The site on this glutaredoxin poses a mixed chemical problem: a greasy patch of aromatic and aliphatic side chains sits among acidic ones, with a few basic and polar groups close by. A binder has to cover the grease without stranding charge, its own or the target's. The binder here is a nanobody, which meets the site mainly through its three CDR loops. All structures and binding outcomes below are computational predictions, not laboratory measurements. Whether any of these designs really binds is unknown.

Target, glutaredoxin: MKATHVKGKDRGHIFLFALSTCGWCRKTKRLLQNLGVAYEYIDVDLLKGKEKTEAEKEMRRWSPRTSFPTLVINDEKSVVGFDEARIREAIGI
Starting nanobody: QVQLVESGGGLVQAEGSLRLSCLVSGDIFSRYSPGWYRQAPGKQREFVARIFFPDLETYADSVRGRFTISKDNSKKTLYLQMGSLQPEDTAVYYCRLNSSKYYWGQGTQVTVSS

In silico complex, binder last:
């Protein structure tokens, strides 16, 4: 399966689990874009079969209730839901 | 102690192919997303490709469809298959494990002549 890469300043591996129809996910994408940071995302609702199952399994490591959005930083930290202050802190801005 | 060692670079004609390898010493290969970056002379280092959890590949737009990233967990090795190479792909290629410690290799030179 393939994620979307959005160009920006390298602040580490910033990965977003999103839904294509989720307003909070769109707000998170907009915040990251306004900050000018590079990030990657997948829209989990657009995945099928084994790919969707694998994405949901990984997401549960970071967000046990599979809440959207879930942001993962450097494979070590996560921010569940939209929280600008927590996102900035996790990225180091 | 962790070291990342790239190999497989060299001189190749345009439209040619190369396969890069990155051997990771130490016990952290499966902990962090492995990826490739490159730096051309006079330019900043740029993202090329990454793997996050099983089979999630991400590519820069400039290499999508031409490059393929893969890994072998048992050999602790990351690969980059580069096809349809062009002169603008000339760079030092670095492998990286994305962590707060920012583990980098020393790089391997790829030169694409026209």
């Amino acid at each position: 399966m393939k994620a979307t890469h959005v160009k920006g300043k390298d602040r580490g591996h910033i990965f977003l689990f999103a839904l294509s129809t989720c307003g909070w996910c769109r707000k998170t994408k907009r915040l990251l874009q306004n900050l000018g940071v590079a990030y990657e995302y997948i829209d989990v609702d657009l995945l099928k079969g084994k790919e969707k199952t694998e994405a949901e399994k990984e997401m549960r490591r970071w967000s046990p209730r599979t809440s959207f959005p879930t942001l993962v930083i450097n494979d070590e930290k996560s921010v569940v839901g939209f929280d600008e202050a927590r996102i900035r802190e996790a990225i180091g801005i | 102690q962790v070291q990342l060692v790239e190999s497989g670079g060299g001189l190749v004609q345009a439209e040619g192919s190369l396969r890069l390898s990155c051997l990771v010493s130490g016990d952290i290969f499966s902990r962090y997303s492995p990826g490739w970056y490159r730096q051309a002379p006079g330019k900043q280092r740029e993202f090329v490709a990454r793997i996050f959890f099983p089979d999630l590949e991400t590519y820069a737009d400039s290499v999508r469809g031409r490059f393929t990233i893969s890994k072998d967990n048992s050999k602790k090795t990351l690969y980059l298959q580069m096809g349809s190479l062009q002169p603008e792909d000339t760079a030092v290629y670095y492998c990286r494990l994305n962590s707060s410690k920012y583990y980098w290799g020393q790089g391997t030179q790829v030169t694409v002549s026209s």

Residues are counted straight along each chain, not by an antibody scheme. On the target, the grease comes from M1, A3, F15, F17, I42, W62 and V72, the acids are D10, E40, E58, D75 and E76, and K2, H5, H13 and N74 add basic or polar character. Each step below altered the best sequence so far, called the parent sequence.

## Step 1: R31Y, Y32S, R50Y, F52A

These changes fell in CDR1 and CDR2. In the parent sequence, R31 only grazed the target's D75, while Y32 lay against E76 and hydrogen-bonded to it. R50 formed a salt bridge with E40 and rested on H13, and F52 covered H13, F15 and D75. The calculation strongly disfavored the set, and the parent sequence stood. None of the four new residues had a dependable modelled placement. Losing the charge of R50 and the bulk of F52 may both have hurt, but the step cannot separate them.

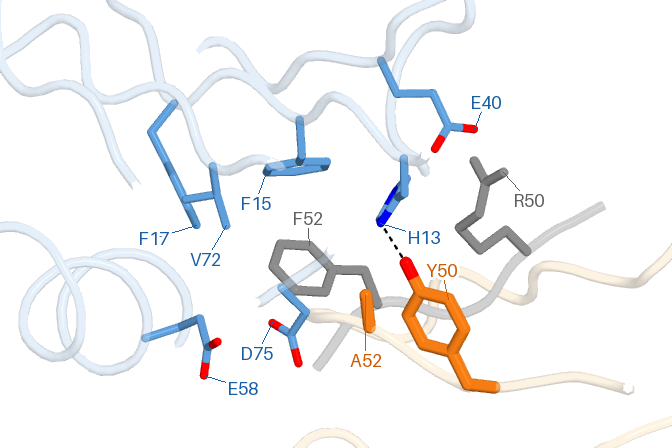
F52A and R50Y near target residues H13, F15 and E40, with the old side chains gray, the new ones orange and the target's residues blue. Only one of the repeated predictions is pictured each time, with dashes for its possible hydrogen bonds; some don't hold up in repeat predictions, and the text doesn't count them.

## Step 2: F53G, E57Y, N98D, Y102F

In CDR2, F53 covered the target's M1, F17 and E58, and E57 paired backbone to backbone with M1 and A3. In CDR3, N98 lay on H13, and Y102 brushed R11, G12 and N74. With all four changed, the design was expected to bind far less well, so nothing was carried forward. The model gave no trustworthy position for the new residues. Glycine has no side chain with which to cover F17, a plausible part of the loss, though the other changes may share it.

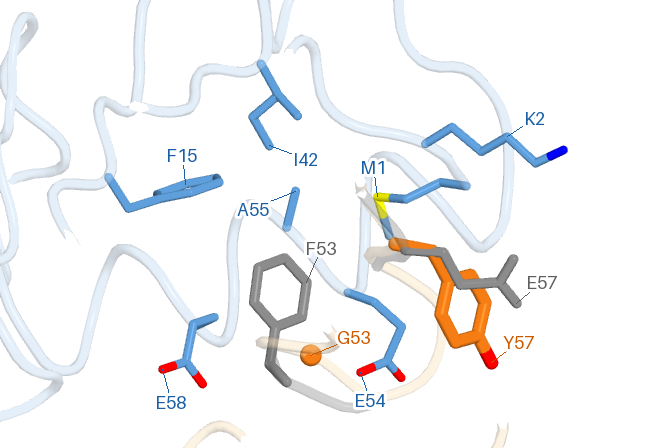
F53G and E57Y, with the variant laid onto the earlier design's pose, near target residues M1, K2 and E58.

## Step 3: Y32F, S33P, Y59R, S99I

Y32 and S33 in CDR1 held the target's E76 and D75 respectively, S33 through both its backbone and its side chain. Y59 grazed K2 and H5, and S99 grazed N74 and E76. The set ranked about level with the parent sequence, which was kept. F32 moved onto D75, P33 had no lasting contact, R59 brought a positive charge near the positive K2, and I99 still only grazed its neighbors. S100 also lost its hydrogen bond to E76. The contacts do not explain why so many losses cost so little.

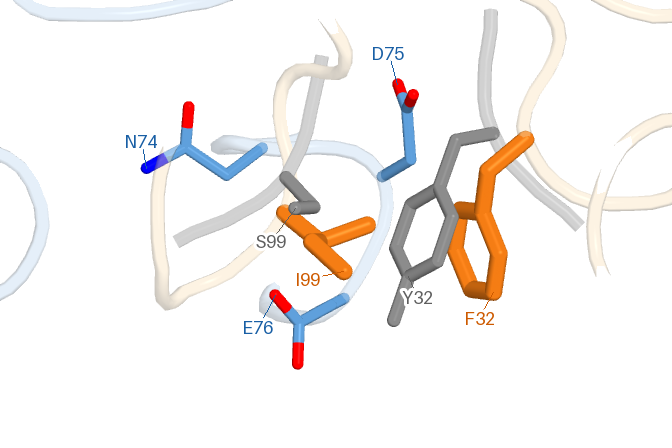
Y32F and S99I near target residues N74, D75 and E76.

## Step 4: R50Y

This step changed R50 alone, the CDR2 residue that bridged to the target's E40 and rested on H13. The modelled interaction got weaker, and arginine was retained. Y50 still lay on H13 and hydrogen-bonded to it, but E40 had lost its partner. The likely reason is that tyrosine carries no positive charge to answer the acid.

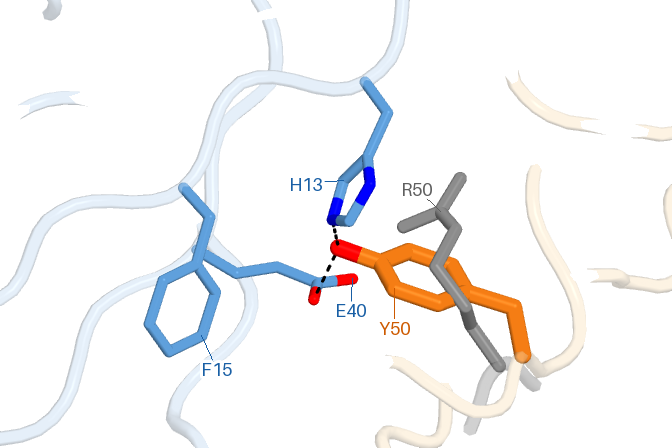
R50Y near target residues H13, F15 and E40.

## Step 5: L56D

L56, in CDR2, nestled among the target's M1, K2, A3 and F15. Aspartate in its place was computed to be unfavorable, and the parent sequence stayed as it was. D56 had no reliable modelled placement. A charged side chain probably suits these mostly greasy neighbors poorly, even with K2 nearby.

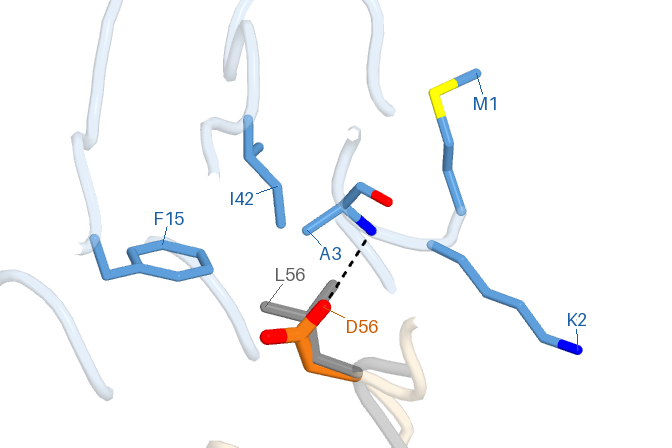
L56D near target residues M1, K2, A3, F15 and I42.

## Step 6: R50D

Position 50 was changed again, this time swapping the positive partner of the target's E40 for a negative residue. The change was expected to hurt badly, and R50 remained. No confident arrangement emerged for D50. Two acids facing each other should repel, which probably accounts for much of the drop.

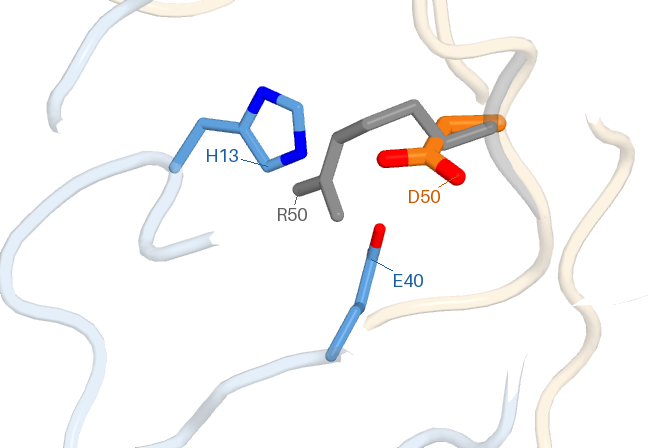
R50D, with the variant laid onto the earlier design's pose, near target residues H13 and E40.

## Step 7: R50Q

Glutamine is long and polar like arginine, but neutral. Here it replaced R50 against the target's H13 and E40. It ranked lower in the predictions, and the parent sequence was kept. Q50 touched both residues and hydrogen-bonded to both, while the side chain of Y102 gained a hydrogen bond to the backbone of R11. Since those contacts looked healthy, the missing charge is the likeliest cause.

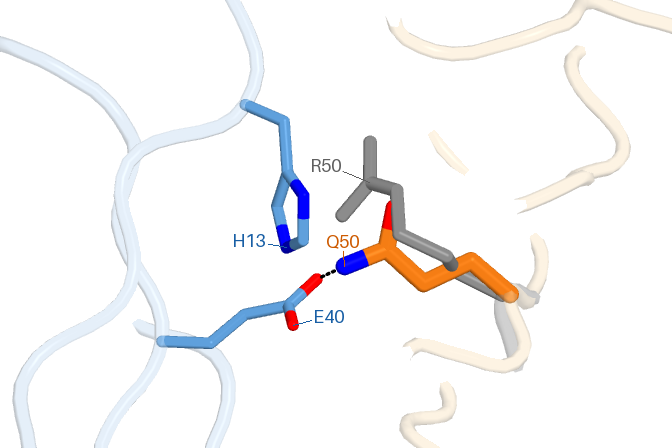
R50Q near target residues H13 and E40.

## Step 8: L56K

L56, still resting on the target's M1, K2, A3 and F15, was replaced by lysine. The calculation disfavored this heavily, and leucine stayed. K56 could not be placed with confidence. As with aspartate, a charge among greasy side chains is probably costly, and here K2 adds a like charge.

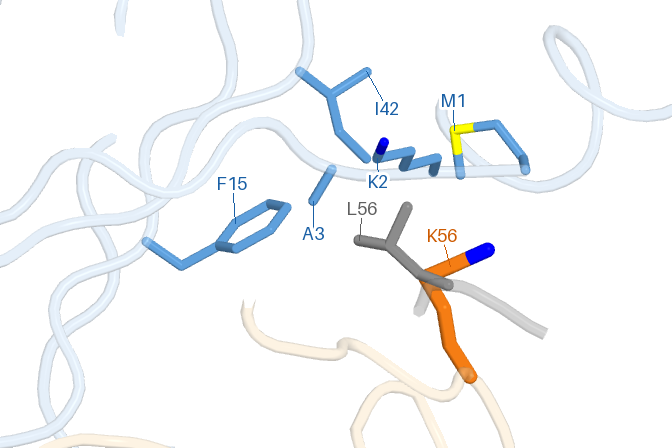
L56K near target residues M1, K2, A3, F15 and I42.

## Step 9: Y32N, F53N, T58R, Y59D

Y32 held the target's E76, F53 covered M1, F17 and E58, and Y59 grazed K2 and H5. T58, also in CDR2, lay against A3, H5 and E40 and hydrogen-bonded to E40. Together the changes ranked far lower by prediction, and none was adopted. The new residues had no settled modelled positions. Swapping the aromatic F53 for a small polar residue may have contributed, but no single change can be blamed.

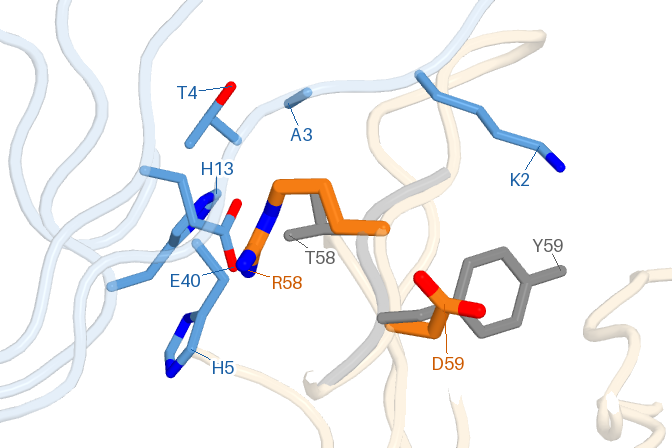
T58R and Y59D, with the variant laid onto the earlier design's pose, near target residues K2, A3, H5 and E40.

## Step 10: L56I

Isoleucine has the same size and greasiness as leucine but branches closer to the backbone. It replaced L56 over the target's M1, K2, A3 and F15. The modelled interaction became much stronger, and L56I entered the parent sequence. I56 lay against M1, F15 and I42, a wholly greasy set. The different branching probably fits this patch better, although the contacts alone hardly explain so large a gain.

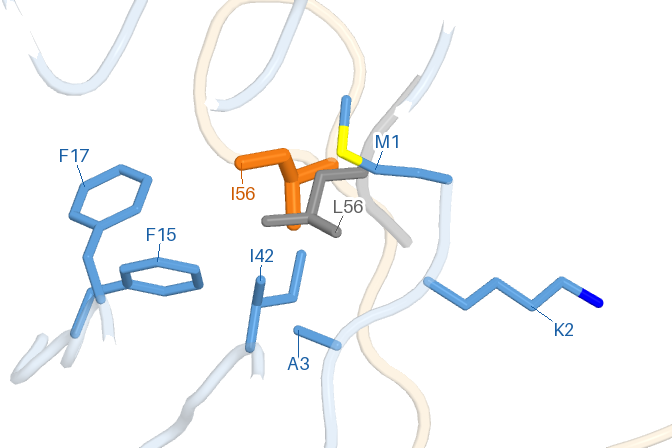
L56I near target residues M1, K2, A3, F15 and I42.

## Step 11: F52L, D55I, R96K, S100T

In the new parent sequence, F52 covered the target's H13, F15, F17, V72 and D75, and D55 paired backbone to backbone with M1. In CDR3, R96 formed a salt bridge with D10, and S100 grazed N74 and E76. The combination was computed to be strongly unfavorable, and the parent sequence stood. L52 kept only H13 and F15, and K96 lost D10. I55 kept its pairing and added contact with M1 and E54, T100 gained a hydrogen bond to E76, and F53 reached F15 and F17. The smaller, non-aromatic L52 may have covered too little, but the changes are not separable.

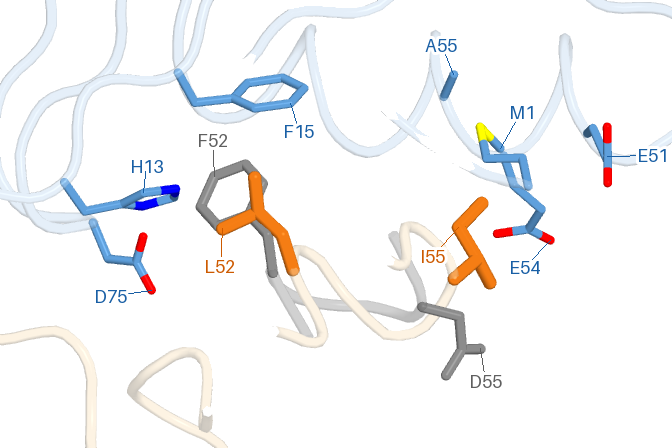
F52L and D55I near target residues M1, H13, F15, E54 and D75.

## Step 12: S33N

S33 hydrogen-bonded to the target's D75 through both backbone and side chain. Asparagine, also polar but larger, took its place. The change was expected to hurt a great deal, and serine was kept. N33 kept a side-chain hydrogen bond to D75 but lost the backbone one. The extra size may have disturbed the fit, though the contacts do not settle it.

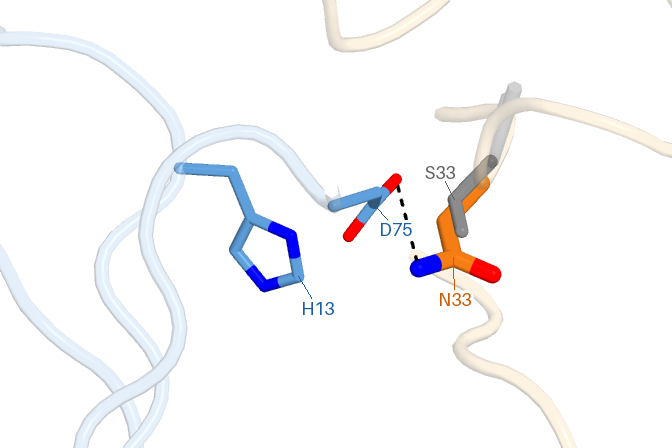
S33N near target residues H13 and D75.

## Step 13: T58A

T58 rested on the target's A3, H5 and E40, with a hydrogen bond to E40. Alanine removed that bond and most of the side chain. The calculation favored the change, and T58A joined L56I in the parent sequence. A58 still touched E40, while F53 gained F15, W62 and V72, and F52 gave up F17 and D75. The smaller residue may have let the neighboring aromatics resettle.

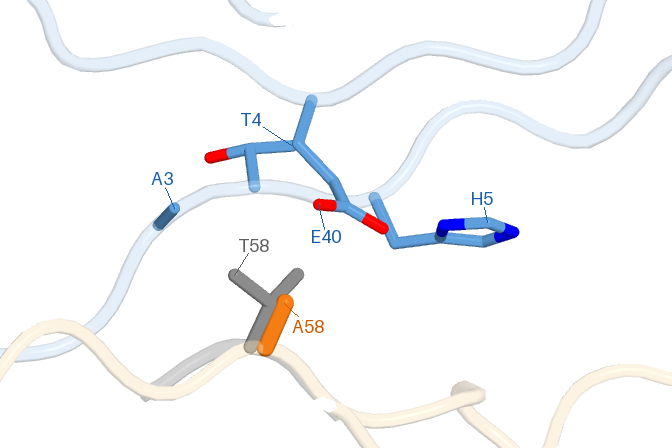
T58A near target residues A3, H5 and E40.

## Step 14: S33A

Alanine is about as small as S33 but lacks its hydroxyl, and so cannot make its side-chain hydrogen bond to the target's D75. It ranked about the same in the predictions, and serine was kept. The backbone hydrogen bond to D75 survived, while Y32 lost its bond to E76. The serine hydroxyl seems to matter little, perhaps because the two residues are so close in size.

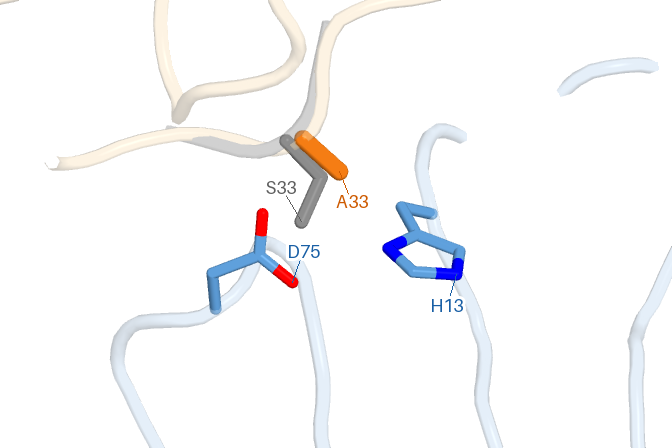
S33A near target residues H13 and D75.

## Step 15: F52H

F52 now lay against the target's H13 and F15. Histidine kept a ring there, but a smaller and more polar one. The modelled interaction weakened, and phenylalanine stayed. H52 touched F15 and hydrogen-bonded to E40 but left H13. The new bond apparently did not repay the lost greasy surface.

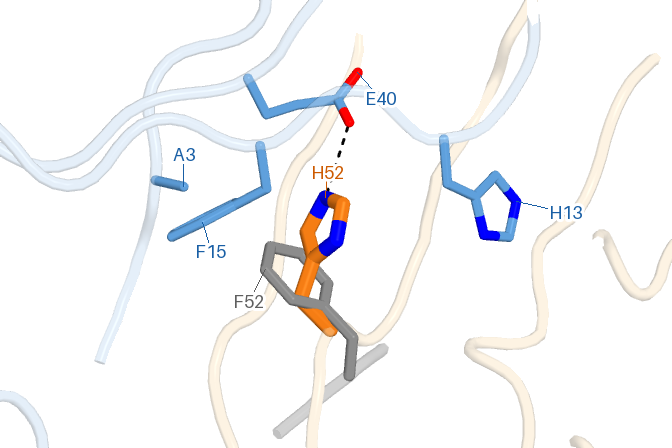
F52H near target residues A3, H13, F15 and E40.

## Step 16: Y59I

Y59, at the edge of CDR2, lay on the target's K2. Isoleucine is greasy but has no ring. It was computed to be unfavorable, and tyrosine remained. I59 made no lasting contact, and I56 let go of A3. The shorter side chain probably could not replace tyrosine's cover over K2.

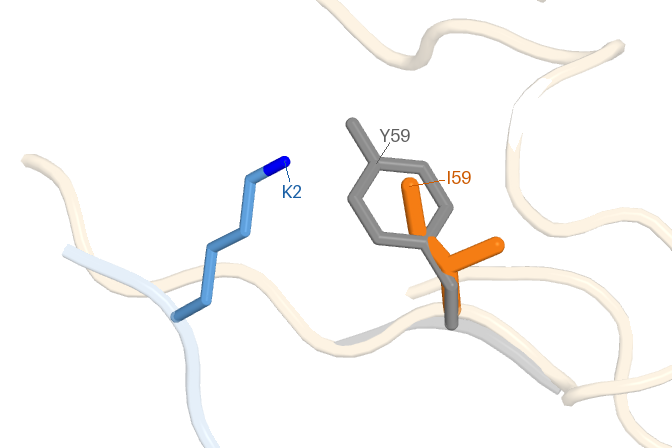
Y59I near target residue K2.

## Step 17: P34V, P54A, E57T, Y102I

P34 and P54 had no steady contact with the target. E57 paired backbone to backbone with M1 and A3, while Y102 lay on G12 and its side chain hydrogen-bonded to the backbone of R11 and G12. The set was expected to help, and all four changes entered the parent sequence. T57 kept the backbone pairing, A54 grazed E58, and I102 only brushed D10 and G12. R50 now rested on E40, and N98 on G12, while D55 lost its pairing with M1. E57's side chain was evidently not needed for the pairing, but the gain cannot be assigned to any one change.

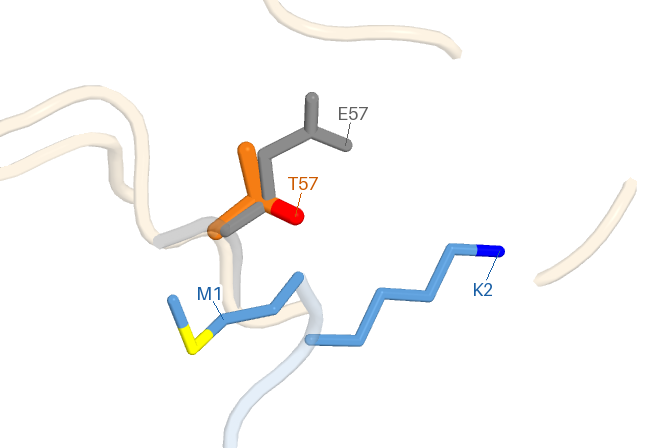
E57T near target residues M1 and K2.

## Step 18: F52T, F53Y, A54Y, N98D

F52 lay on the target's H13 and F15, F53 spanned F15, F17, E58, W62, V72 and D75, and A54 grazed E58. N98 rested on G12 and H13, its side chain hydrogen-bonding to N74 and to the backbone of H13. The set ranked far lower by calculation, and the parent sequence stood. T52 merely brushed H13, and Y53 kept E58 and D75 but left the greasy residues. Y54 reached F17 and E58, and D98 kept only H13. Lost greasy cover is a likely cause, shared among the changes.

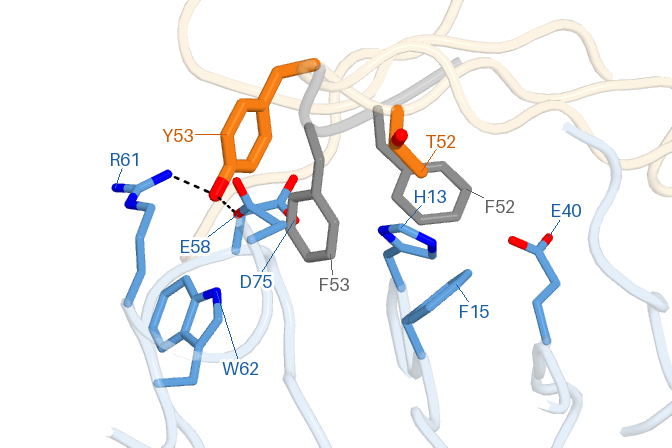
F53Y and F52T near target residues H13, F15, E58, W62 and D75.

## Step 19: A58L, N98Q, S99D, S100N

A58 touched the target's A3 and E40, and N98 held G12, H13 and N74. S99 grazed N74 and E76, and S100 hydrogen-bonded to E76 through its backbone. The calculation disfavored the set by a wide margin, and the parent sequence was kept. The whole binder took a different pose: L58 lay on H13, F15 and E40, Q98 moved to D75, D99 grazed R61, and N100 had no steady contact. The bulkier L58 may have forced the shift, but the other changes could have done so too.

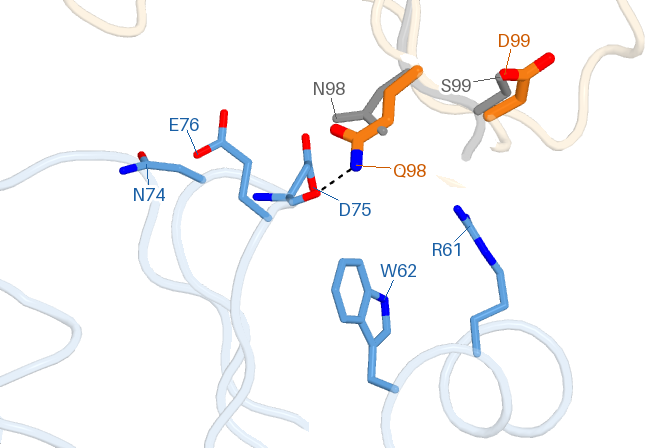
N98Q and S99D, with the old binder laid onto the new pose, near target residues R61, N74, D75 and E76.

## The best design

The best design overall was the parent sequence left by step 17, carrying P34V, P54A, L56I, E57T, T58A and Y102I. It was predicted to bind far better than the start.

Final nanobody: QVQLVESGGGLVQAEGSLRLSCLVSGDIFSRYSVGWYRQAPGKQREFVARIFFADITAYADSVRGRFTISKDNSKKTLYLQMGSLQPEDTAVYYCRLNSSKIYWGQGTQVTVSS

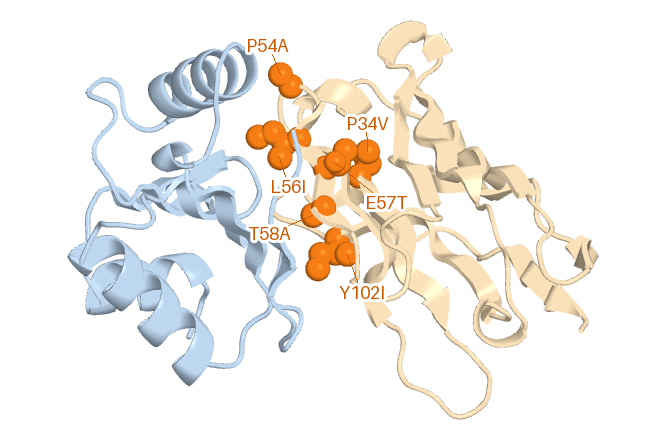
The whole final complex, with the target pale blue, the binder pale orange and the side chains that differ from the start shown as orange spheres.

## What this target wants from a binder

The clearest lessons come from changes made alone. At position 50, the predictions favored a positive charge facing the target's E40: tyrosine, glutamine and aspartate all ranked lower than arginine. At 56, they favored a greasy, branched side chain against M1, F15 and I42, isoleucine well above leucine, and disfavored either charge. At 58, small alanine was preferred to threonine; arginine and leucine appeared only in disfavored sets. At 33, serine and alanine were about equal and asparagine was much worse, so a small residue near D75 looks safest.

Phenylalanine at 52 and 53 appears to carry the greasy contact. Histidine at 52 was unfavorable alone, while every other replacement at either position came within a disfavored set, which makes the case for 53 less direct. Y59 was favored over isoleucine beside K2, though arginine was tolerated in a mixed set.

Other lessons are more tentative. R96 facing D10 and N98 near H13 and N74 are best kept, since their replacements appeared only in disfavored sets. Position 57 accepted threonine with its backbone pairing intact. Overall, the predictions favor aromatic and branched greasy cover over the patch and a positive charge for E40, and they advise against charge at 56, added bulk at 33 and lost aromatic surface at 52.